# A minibinder for a Luteitalea pratensis immunity-domain protein

Target sequence: MYVAIRSNPFHERGIFEDPILPDGISLLEGAMVDWQPSGPLIFRSNCDKDHPPRPYMGGALPVWSETLLRTFRGLGIDNIQAFPATIVTEDAAVSWTNYFAINVIGLVDAADLSASTYTKIDTAASGVPRLRFTKLVIDLAKAADLPLFRLAHSPLTLVLQARLVDALRAIPMPGGWGMAFDELGT

Starting binder, 65 residues: MKIDKKVAKAIIKAAIKLPPPEFAAFMEILYQQLDKLNKEQQKDLIKLGIEIYDQYIEYRAFGGR

Predicted structure:
């Protein structure tokens, strides 16, 4: 069983500006990059001193606290690259440095399109259509028991095994991890 | 407060093109409206806000290239 990861900026603070990456570098395509950034990646948020970032800060790129990164790795997630990241307030006067931008490796064609409901957004350079799902059904054979991946037809959709959600919920984290989960059909 | 689907689509289309500081301010204005609404209206506004944010990050990732 799988879930999609979501964040809700109305109840949790969010990232509103990702860093601009060098030409030819993408952390959204499910492929490892051979890249050493010159410094931490800077993400601008509407956080402040009274509302600091949660362990999961999702925008287009997932941004994980060090604690969340270690936790997911301890649960068996190994298909990621992690790059030092700093989350800042809009004016950059306050910063939080124990974060990582995550390149999730695996752009997987796991949607059961015949059972799903969607509209077409456009077509990626690869020729794969990008879809916006209103109902997403996962083809378990195509997901191949992967613990975490990006959906090929919707690369900003992170898909996670439901058993890992259960494991996360069993680990105390004051205030929660900062993730909500949509159950997916099979 | 019920929002017509055509109005919601127009709001989304305009809002996602805002620069990041203006988009953040727009979302805060929406959040501040929740206190003025009943529970049914709050659900509708939260749903709209999530859709706006989701399409905003998609536009920033792919539409602004």
């Amino acid at each position: 069983m799988y879930v999609a990861i979501r964040s809700n900026p109305f109840h949790e603070r969010g990232i509103f500006e990702d860093p601009i990456l060098p030409d030819g570098i993408s952390l959204l395509e499910g492929a490892m990059v051979d890249w050493q950034p010159s410094g931490p990646l800077i993400f601008r948020s509407n956080c402040d001193k009274d509302h600091p970032p949660r362990p999961y800060m999702g925008g287009a790129l997932p941004v994980w606290s060090e604690t969340l990164l270690r936790t997911f790795r301890g649960l068996g997630i190994d298909n990621i690259q992690a790059f030092p990241a700093t989350i800042v307030t809009e004016d950059a006067a306050v910063s939080w440095t124990n974060y990582f931008a995550i390149n999730v490796i695996g752009l997987v064609d796991a949607a059961d399109l015949s059972a799903s409901t969607y509209t077409k957004i456009d077509t990626a350079a690869s020729g794969v259509p990008r879809l916006r799902f209103t109902k997403l059904v996962i083809d378990l054979a195509k997901a191949a028991d992967l613990p975490l991946f990006r959906l090929a037809h919707s690369p900003l959709t992170l898909v996670l095994q439901a058993r890992l959600v259960d494991a996360l919920r069993a680990i105390p984290m004051p205030g929660g991890w900062g993730m909500a989960f949509d159950e997916l059909g099979t | 407060m019920k929002i017509d689907k055509k109005v919601a689509k127009a709001i989304i289309k305009a809002a996602i093109k805002l620069p990041p500081p203006e988009f953040a301010a727009f979302m805060e204005i929406l959040y501040q409206q929740l206190d003025k609404l009943n529970k049914e209206q709050q659900k509708d506004l939260i749903k709209l806000g999530i859709e706006i944010y989701d399409q905003y990050i998609e536009y920033r990732a792919f539409g602004g290239r």

The target is an Immunity MXAN-0049 domain-containing protein from Luteitalea pratensis, or possibly one domain of it. The site is mostly loop. Helix 2 of the binder lies against target Phe10, Phe16 and Glu17. Helix 3 shares both phenylalanines, passes target Gly58 and Gly59, and reaches a patch around target Leu28, Arg130, Pro155 and Leu156.

Every structure and binding effect described here is a computational prediction, not a measurement. Each candidate is made from the best design so far, the incumbent, and is compared with it.

## Where the helices meet the target's loops

The first candidate combines Y31F and I57E. Binder Tyr31 rests against target Phe10, and binder Ile57 against target Gly59. The pair is predicted to reduce affinity greatly. Phe31 keeps its contact and Glu57 hydrogen-bonds to the backbone of target Ala60, but binder Tyr53, Tyr56 and Phe62 each lose part of their hold. A partly buried carboxylate may unsettle helix 3, although the two edits cannot be judged separately.

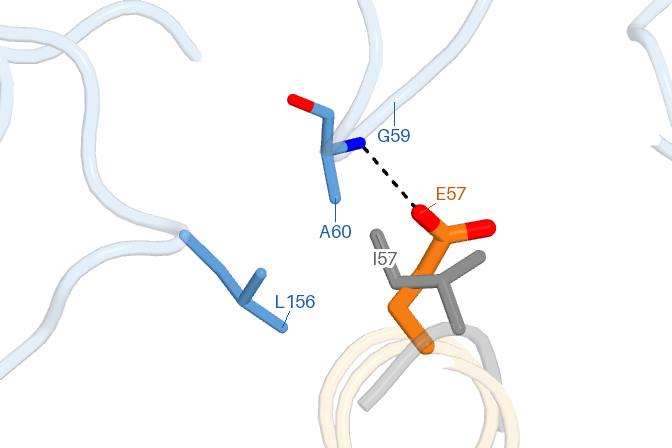
The I57E edit, with the old side chain in gray, the new one in orange, and target Gly59, Ala60 and Leu156 in blue. Here and below, any dashes link polar atoms that lie close in one sampled model; only those that persist from model to model count as bonds in the text.

F23Y adds a hydroxyl to binder Phe23, which leans on target Phe16. Modelled binding moves downward relative to the incumbent. Tyr23 finds no lasting contact, and binder Tyr53 and Tyr56 no longer nestle against Phe16. The space around that target ring probably has little room for an extra polar group.

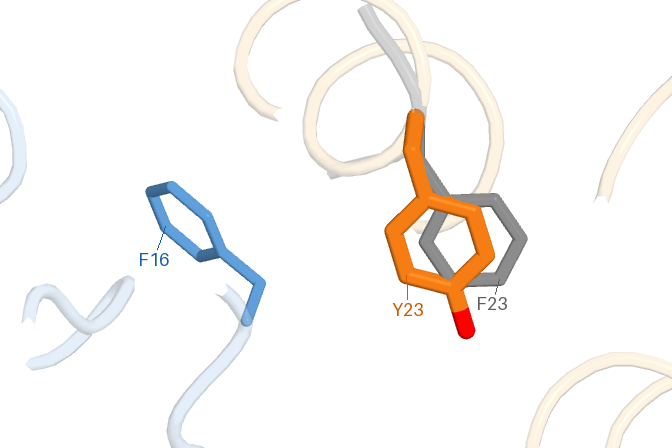
The F23Y edit beside target Phe16.

## Binder helix 3, from Tyr53 to Phe62

Y53L and Y56V replace two binder tyrosines. Tyr53 touches target Pro9 and Phe16 and hydrogen-bonds to the backbone of target Ile15 and Gly58, while Tyr56 lies against Phe16 and bonds to its backbone. With these edits, the binder is expected to rank far below the incumbent. It can no longer be placed reliably on the target. A plausible reason is that leucine and valine offer neither an aromatic ring nor a hydroxyl.

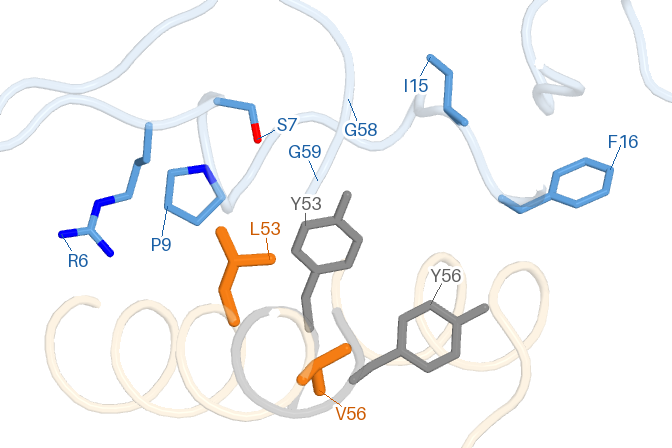
The Y53L and Y56V edits, with target residues including Pro9, Ile15, Phe16 and Gly58.

A61K and F62I alter the end of the helix, where binder Ala61 meets target Leu156 and binder Phe62 sits among target Leu28, Arg130, Pro155 and Leu156. The calculations indicate that the pair strongly disfavors complex formation. No well-defined binding arrangement emerges. Isoleucine may cover the patch poorly, or lysine may be unwelcome beside a leucine and near an arginine.

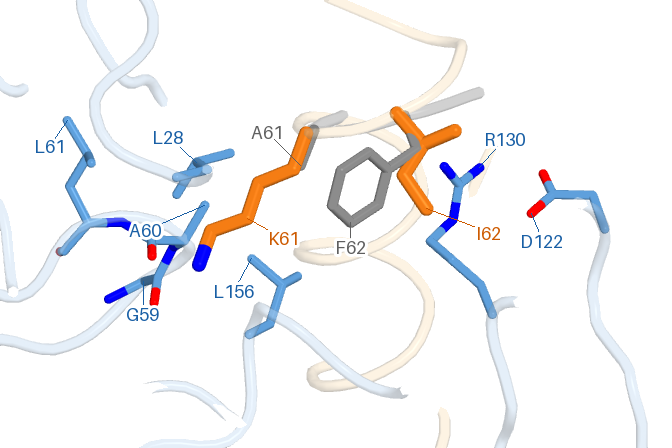
The A61K and F62I variant laid onto the earlier design's pose, near target Leu28, Arg130 and Leu156.

Y53Q changes only binder Tyr53, the bridge between the backbones of target Ile15 and Gly58. This edit sharply weakens predicted binding. The binder's placement becomes uncertain, and here a single position is responsible. Glutamine can form hydrogen bonds, so polarity alone seems insufficient: tyrosine's reach and flat, rigid ring probably matter too.

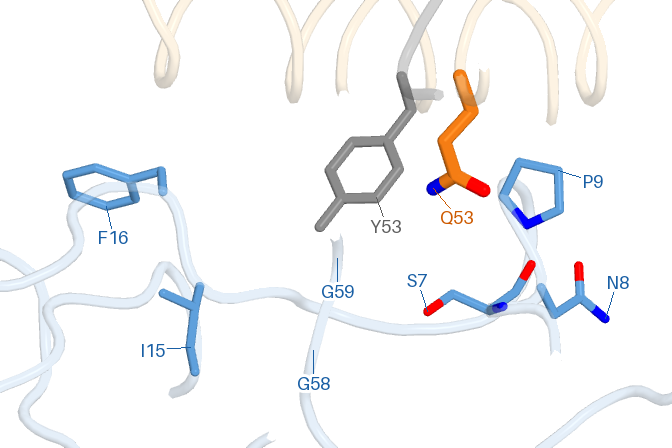
The Y53Q edit among target Pro9, Ile15, Phe16 and Gly58.

I57A shortens the binder side chain over target Gly59, while R60F replaces a binder arginine that only grazes target Glu17. The variant is computed to be strongly affinity-reducing. There is no trustworthy complex from which to read contacts. Alanine might leave a gap, and phenylalanine gives up a positive charge near an acidic residue, but both explanations are conjecture.

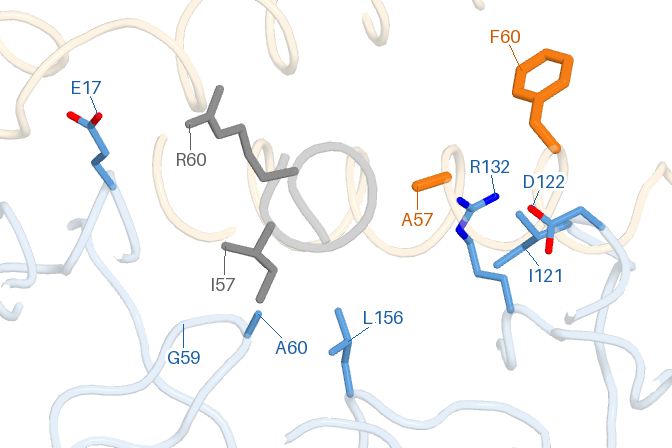
The I57A and R60F variant laid onto the earlier design's pose, with target residues including Glu17, Gly59 and Ala60.

I57M and F62V change the binder residues facing target Gly59 and the Leu156 patch, respectively. Per the model, binding moves steeply downward. The binder again has no dependable position. Valine is probably too small to stand in for the phenyl ring, though the flexible methionine may also contribute.

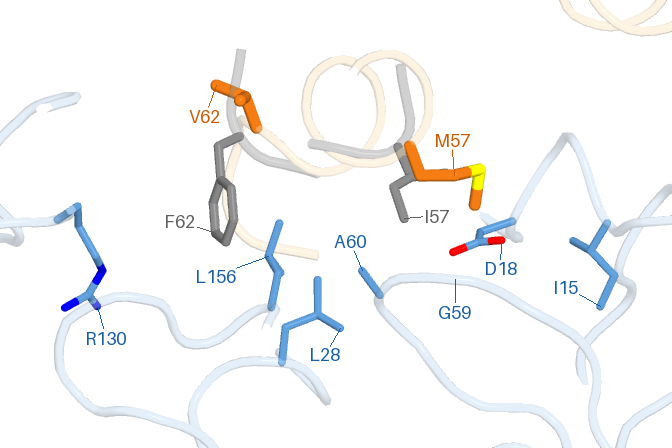
The F62V and I57M edits, with target Leu28, Gly59, Arg130 and Leu156.

I57V and F62I act on the same contacts, at target Gly59 and the Leu156 patch. This candidate is predicted to rank far below the incumbent. Val57 still reaches Gly59, whereas Ile62 makes no consistent contact with the target. Although no candidate changes position 62 alone, this suggests that the patch needs a broad ring as well as hydrophobicity.

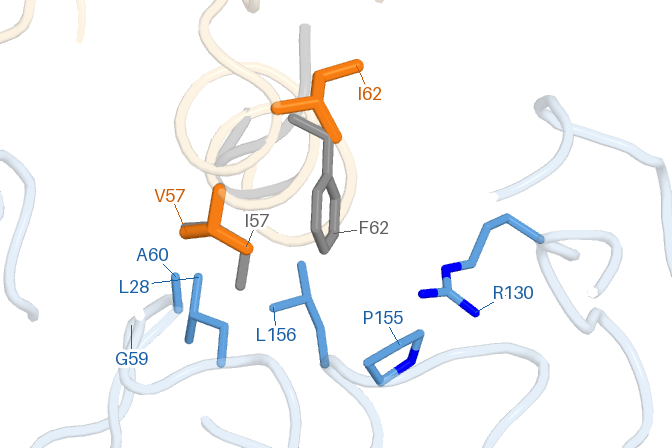
The F62I and I57V edits, with target Leu28, Gly59, Arg130, Pro155 and Leu156.

## Binder helix 2 and its surroundings

F23W enlarges the binder ring that meets target Phe16. In the calculations, it heavily disfavors complex formation. The binder's position on the target is left unresolved. Since tyrosine also falls short here, the likely explanation is a snug space that suits phenylalanine but not a larger, more polar ring.

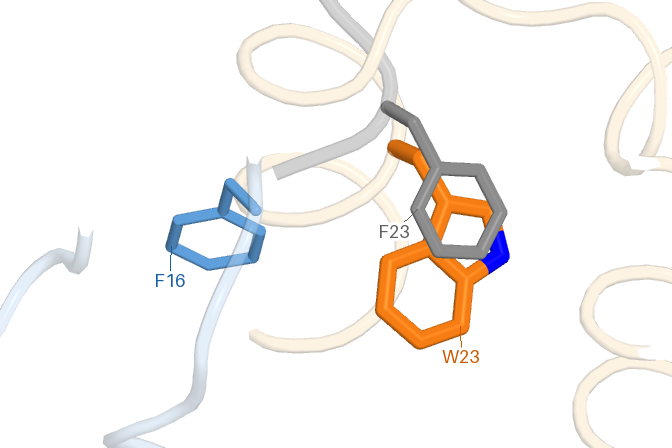
The F23W edit beside target Phe16.

P21T replaces binder Pro21, which brushes target Glu90, and Y31K replaces the binder tyrosine against target Phe10. Together they strengthen predicted binding, and both pass into the new incumbent. Thr21 hydrogen-bonds to target Arg44. Lys31 stays against Phe10, presumably through its hydrocarbon stem, but comes near the like charge of target Arg13. The new bond may outweigh that repulsion, though neither edit is tested alone.

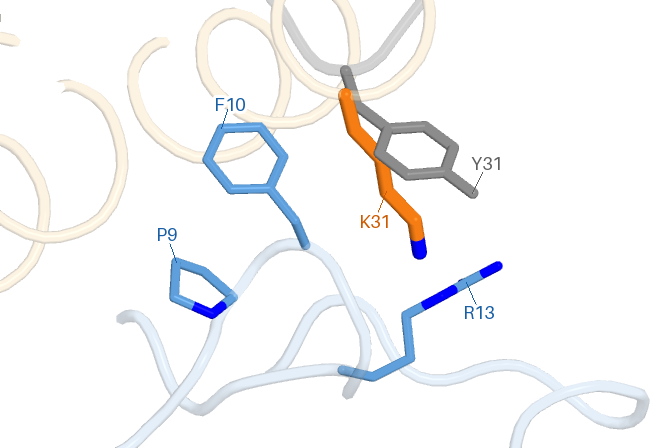
The Y31K edit, with target Pro9, Phe10 and Arg13.

A24R and L45K add positive charges at binder Ala24, which touches target Phe16, and at binder Leu45 on helix 3, which skims target Phe10. The change is modelled as affinity-reducing. Arg24 contacts target Phe16 and Asn46 and forms a salt bridge with target Glu90, while Lys45 remains peripheral. However, binder Thr21 loses its bond to target Arg44, and binder Ile46 draws away from Phe10. The new salt bridge may not repay what is displaced.

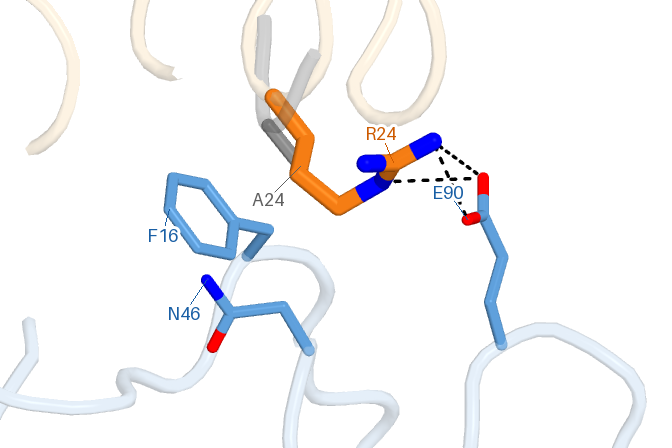
The A24R edit, with target Phe16, Asn46 and Glu90.

## Around target Phe10 and Phe16

I46T puts a smaller, polar residue where binder Ile46 meets target Phe10. Computed binding moves neither clearly up nor down, so the incumbent stays. Thr46 preserves the contact, suggesting that isoleucine's full bulk is unnecessary here.

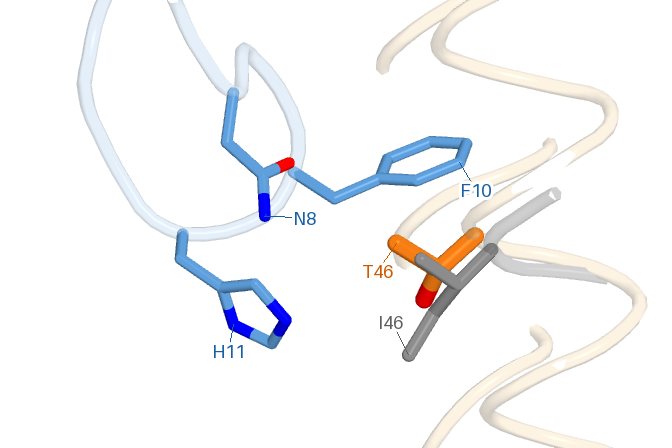
The I46T edit, with target Asn8, Phe10 and His11.

The next candidate pairs I46T with I57H. In the incumbent, Ile46 touches target Phe10, and Ile57 covers target Gly59 and Ala60. The candidate is predicted to rank above the incumbent, and both edits are carried forward. His57 keeps those contacts, adds target Phe16 and hydrogen-bonds to the backbone of target Ile15, while Thr46 only brushes the target. Because I46T alone is about neutral, histidine probably supplies the gain, with a flat ring that can both cover the loop and bond to exposed backbone.

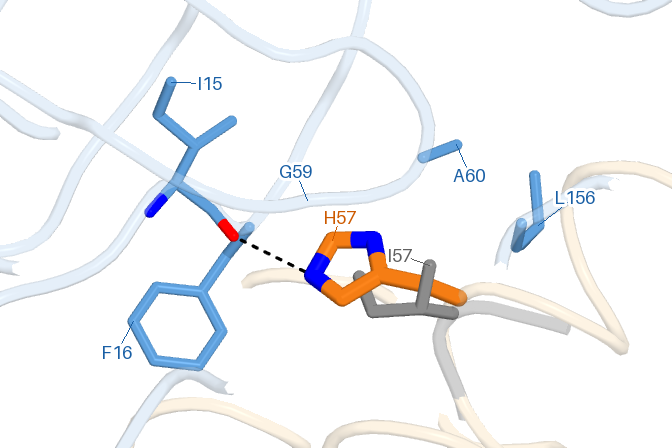
The I57H edit, with target Ile15, Phe16, Gly59 and Ala60.

I50Y places a large ring where binder Ile50 touches target Asn8. The calculations find it roughly neutral toward complex formation, and it is not kept. Tyr50 spreads across target Arg6, Ser7, Asn8, Pro9 and Ala180. The contacts do not explain why this wider footprint brings no benefit.

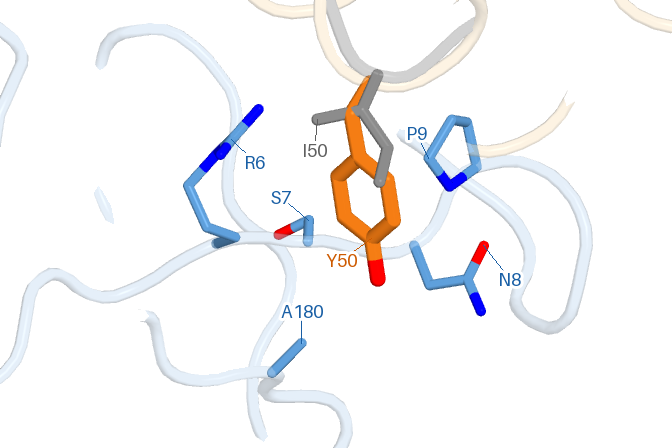
The I50Y edit, with target Arg6, Ser7, Asn8, Pro9 and Ala180.

L34Y replaces binder Leu34, another neighbor of target Phe10. The edit strengthens modelled binding and joins the incumbent. Tyr34 keeps that contact, while binder Leu45 moves onto Phe10 and binder Met27 leaves it. Target Arg6 gains contact with binder Ile50 and a salt bridge with binder Glu51. The benefit may come from pairing aromatic rings, from a resettling of the helices, or from both.

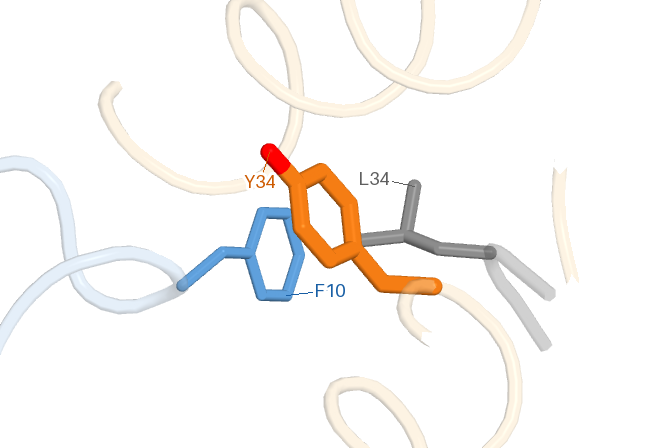
The L34Y edit beside target Phe10.

T46V and H57I make two binder positions nonpolar. Thr46 lightly contacts target Asn8 and Phe10, while His57 covers target Gly59 and bonds to the backbone of target Ile15. The variant is predicted to reduce affinity. Val46 gains contact with target Phe10 and His11, and Ile57 still covers Gly59, but the backbone bond is gone. That fits a role for histidine, although the valine and contacts lost by binder Leu30 and Ile50 may also count.

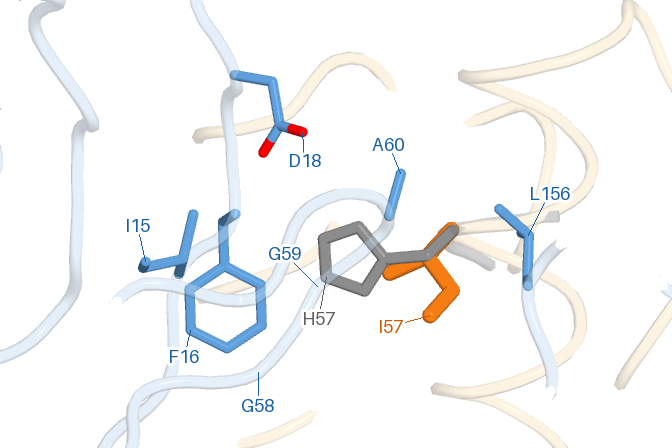
The H57I edit, with target residues including Ile15, Phe16 and Gly59.

L30V trims binder Leu30 beside target Phe10, and Y56Q replaces binder Tyr56, which lies against target Phe16 and bonds to its backbone. Per the model, binding falls far below that of the incumbent. Val30 retains its contact, but Gln56 has no stable partner, and binder Ile50 and Glu51 release target Arg6. Losing the tyrosine is the likelier cause, though the edits are not separated.

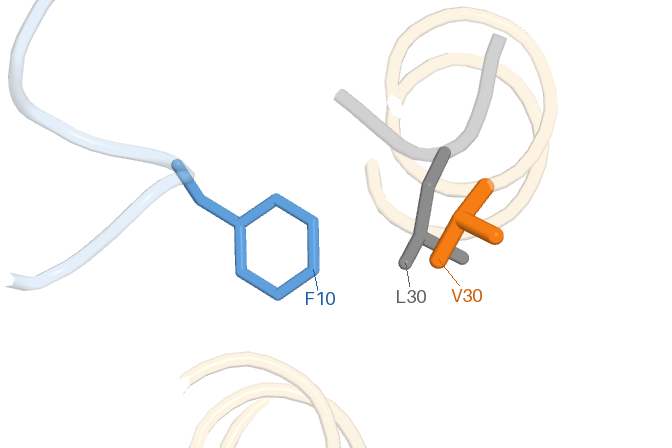
The L30V edit beside target Phe10.

## The whole interface

The best design overall carries P21T, Y31K, L34Y, I46T and I57H. It is predicted to bind far better than the starting design, and its interface is modelled with confidence.

Final binder: MKIDKKVAKAIIKAAIKLPPTEFAAFMEILKQQYDKLNKEQQKDLTKLGIEIYDQYHEYRAFGGR

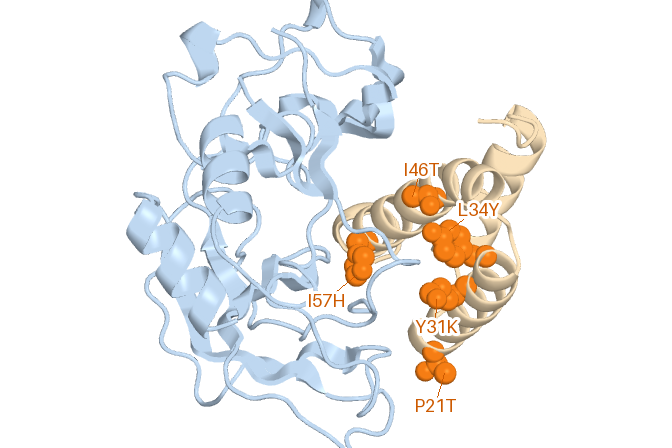
The final complex, with the target in pale blue, the binder in pale orange, and side chains that differ from the start as orange spheres.

The predictions favor a binder that surrounds target Phe16 and the nearby backbone with well-fitted rings: phenylalanine at binder position 23, tyrosines at 53 and 56, and histidine at 57. The tyrosines and histidine also hydrogen-bond to the target's backbone. Binder Phe62 covers the separate patch around target Leu156. The evidence is most direct for positions 23 and 53, while that for 56, 57 and 62 comes from paired edits.

Around target Phe10, the predictions favor tyrosine at binder position 34, alongside Leu30, Lys31 and Leu45. Binder positions 46 and 50 appear more forgiving. Polar contacts complete the final model: binder Glu51 and Asp54 pair with target Arg6, binder Glu58 pairs with target Arg130 and Arg132, and binder Thr21 now bonds to target Glu90 in place of Arg44.

The predictions argue against enlarging binder Phe23 or removing the rings at 53, 56 and 62, and they caution against gaining a new contact at the expense of established ones.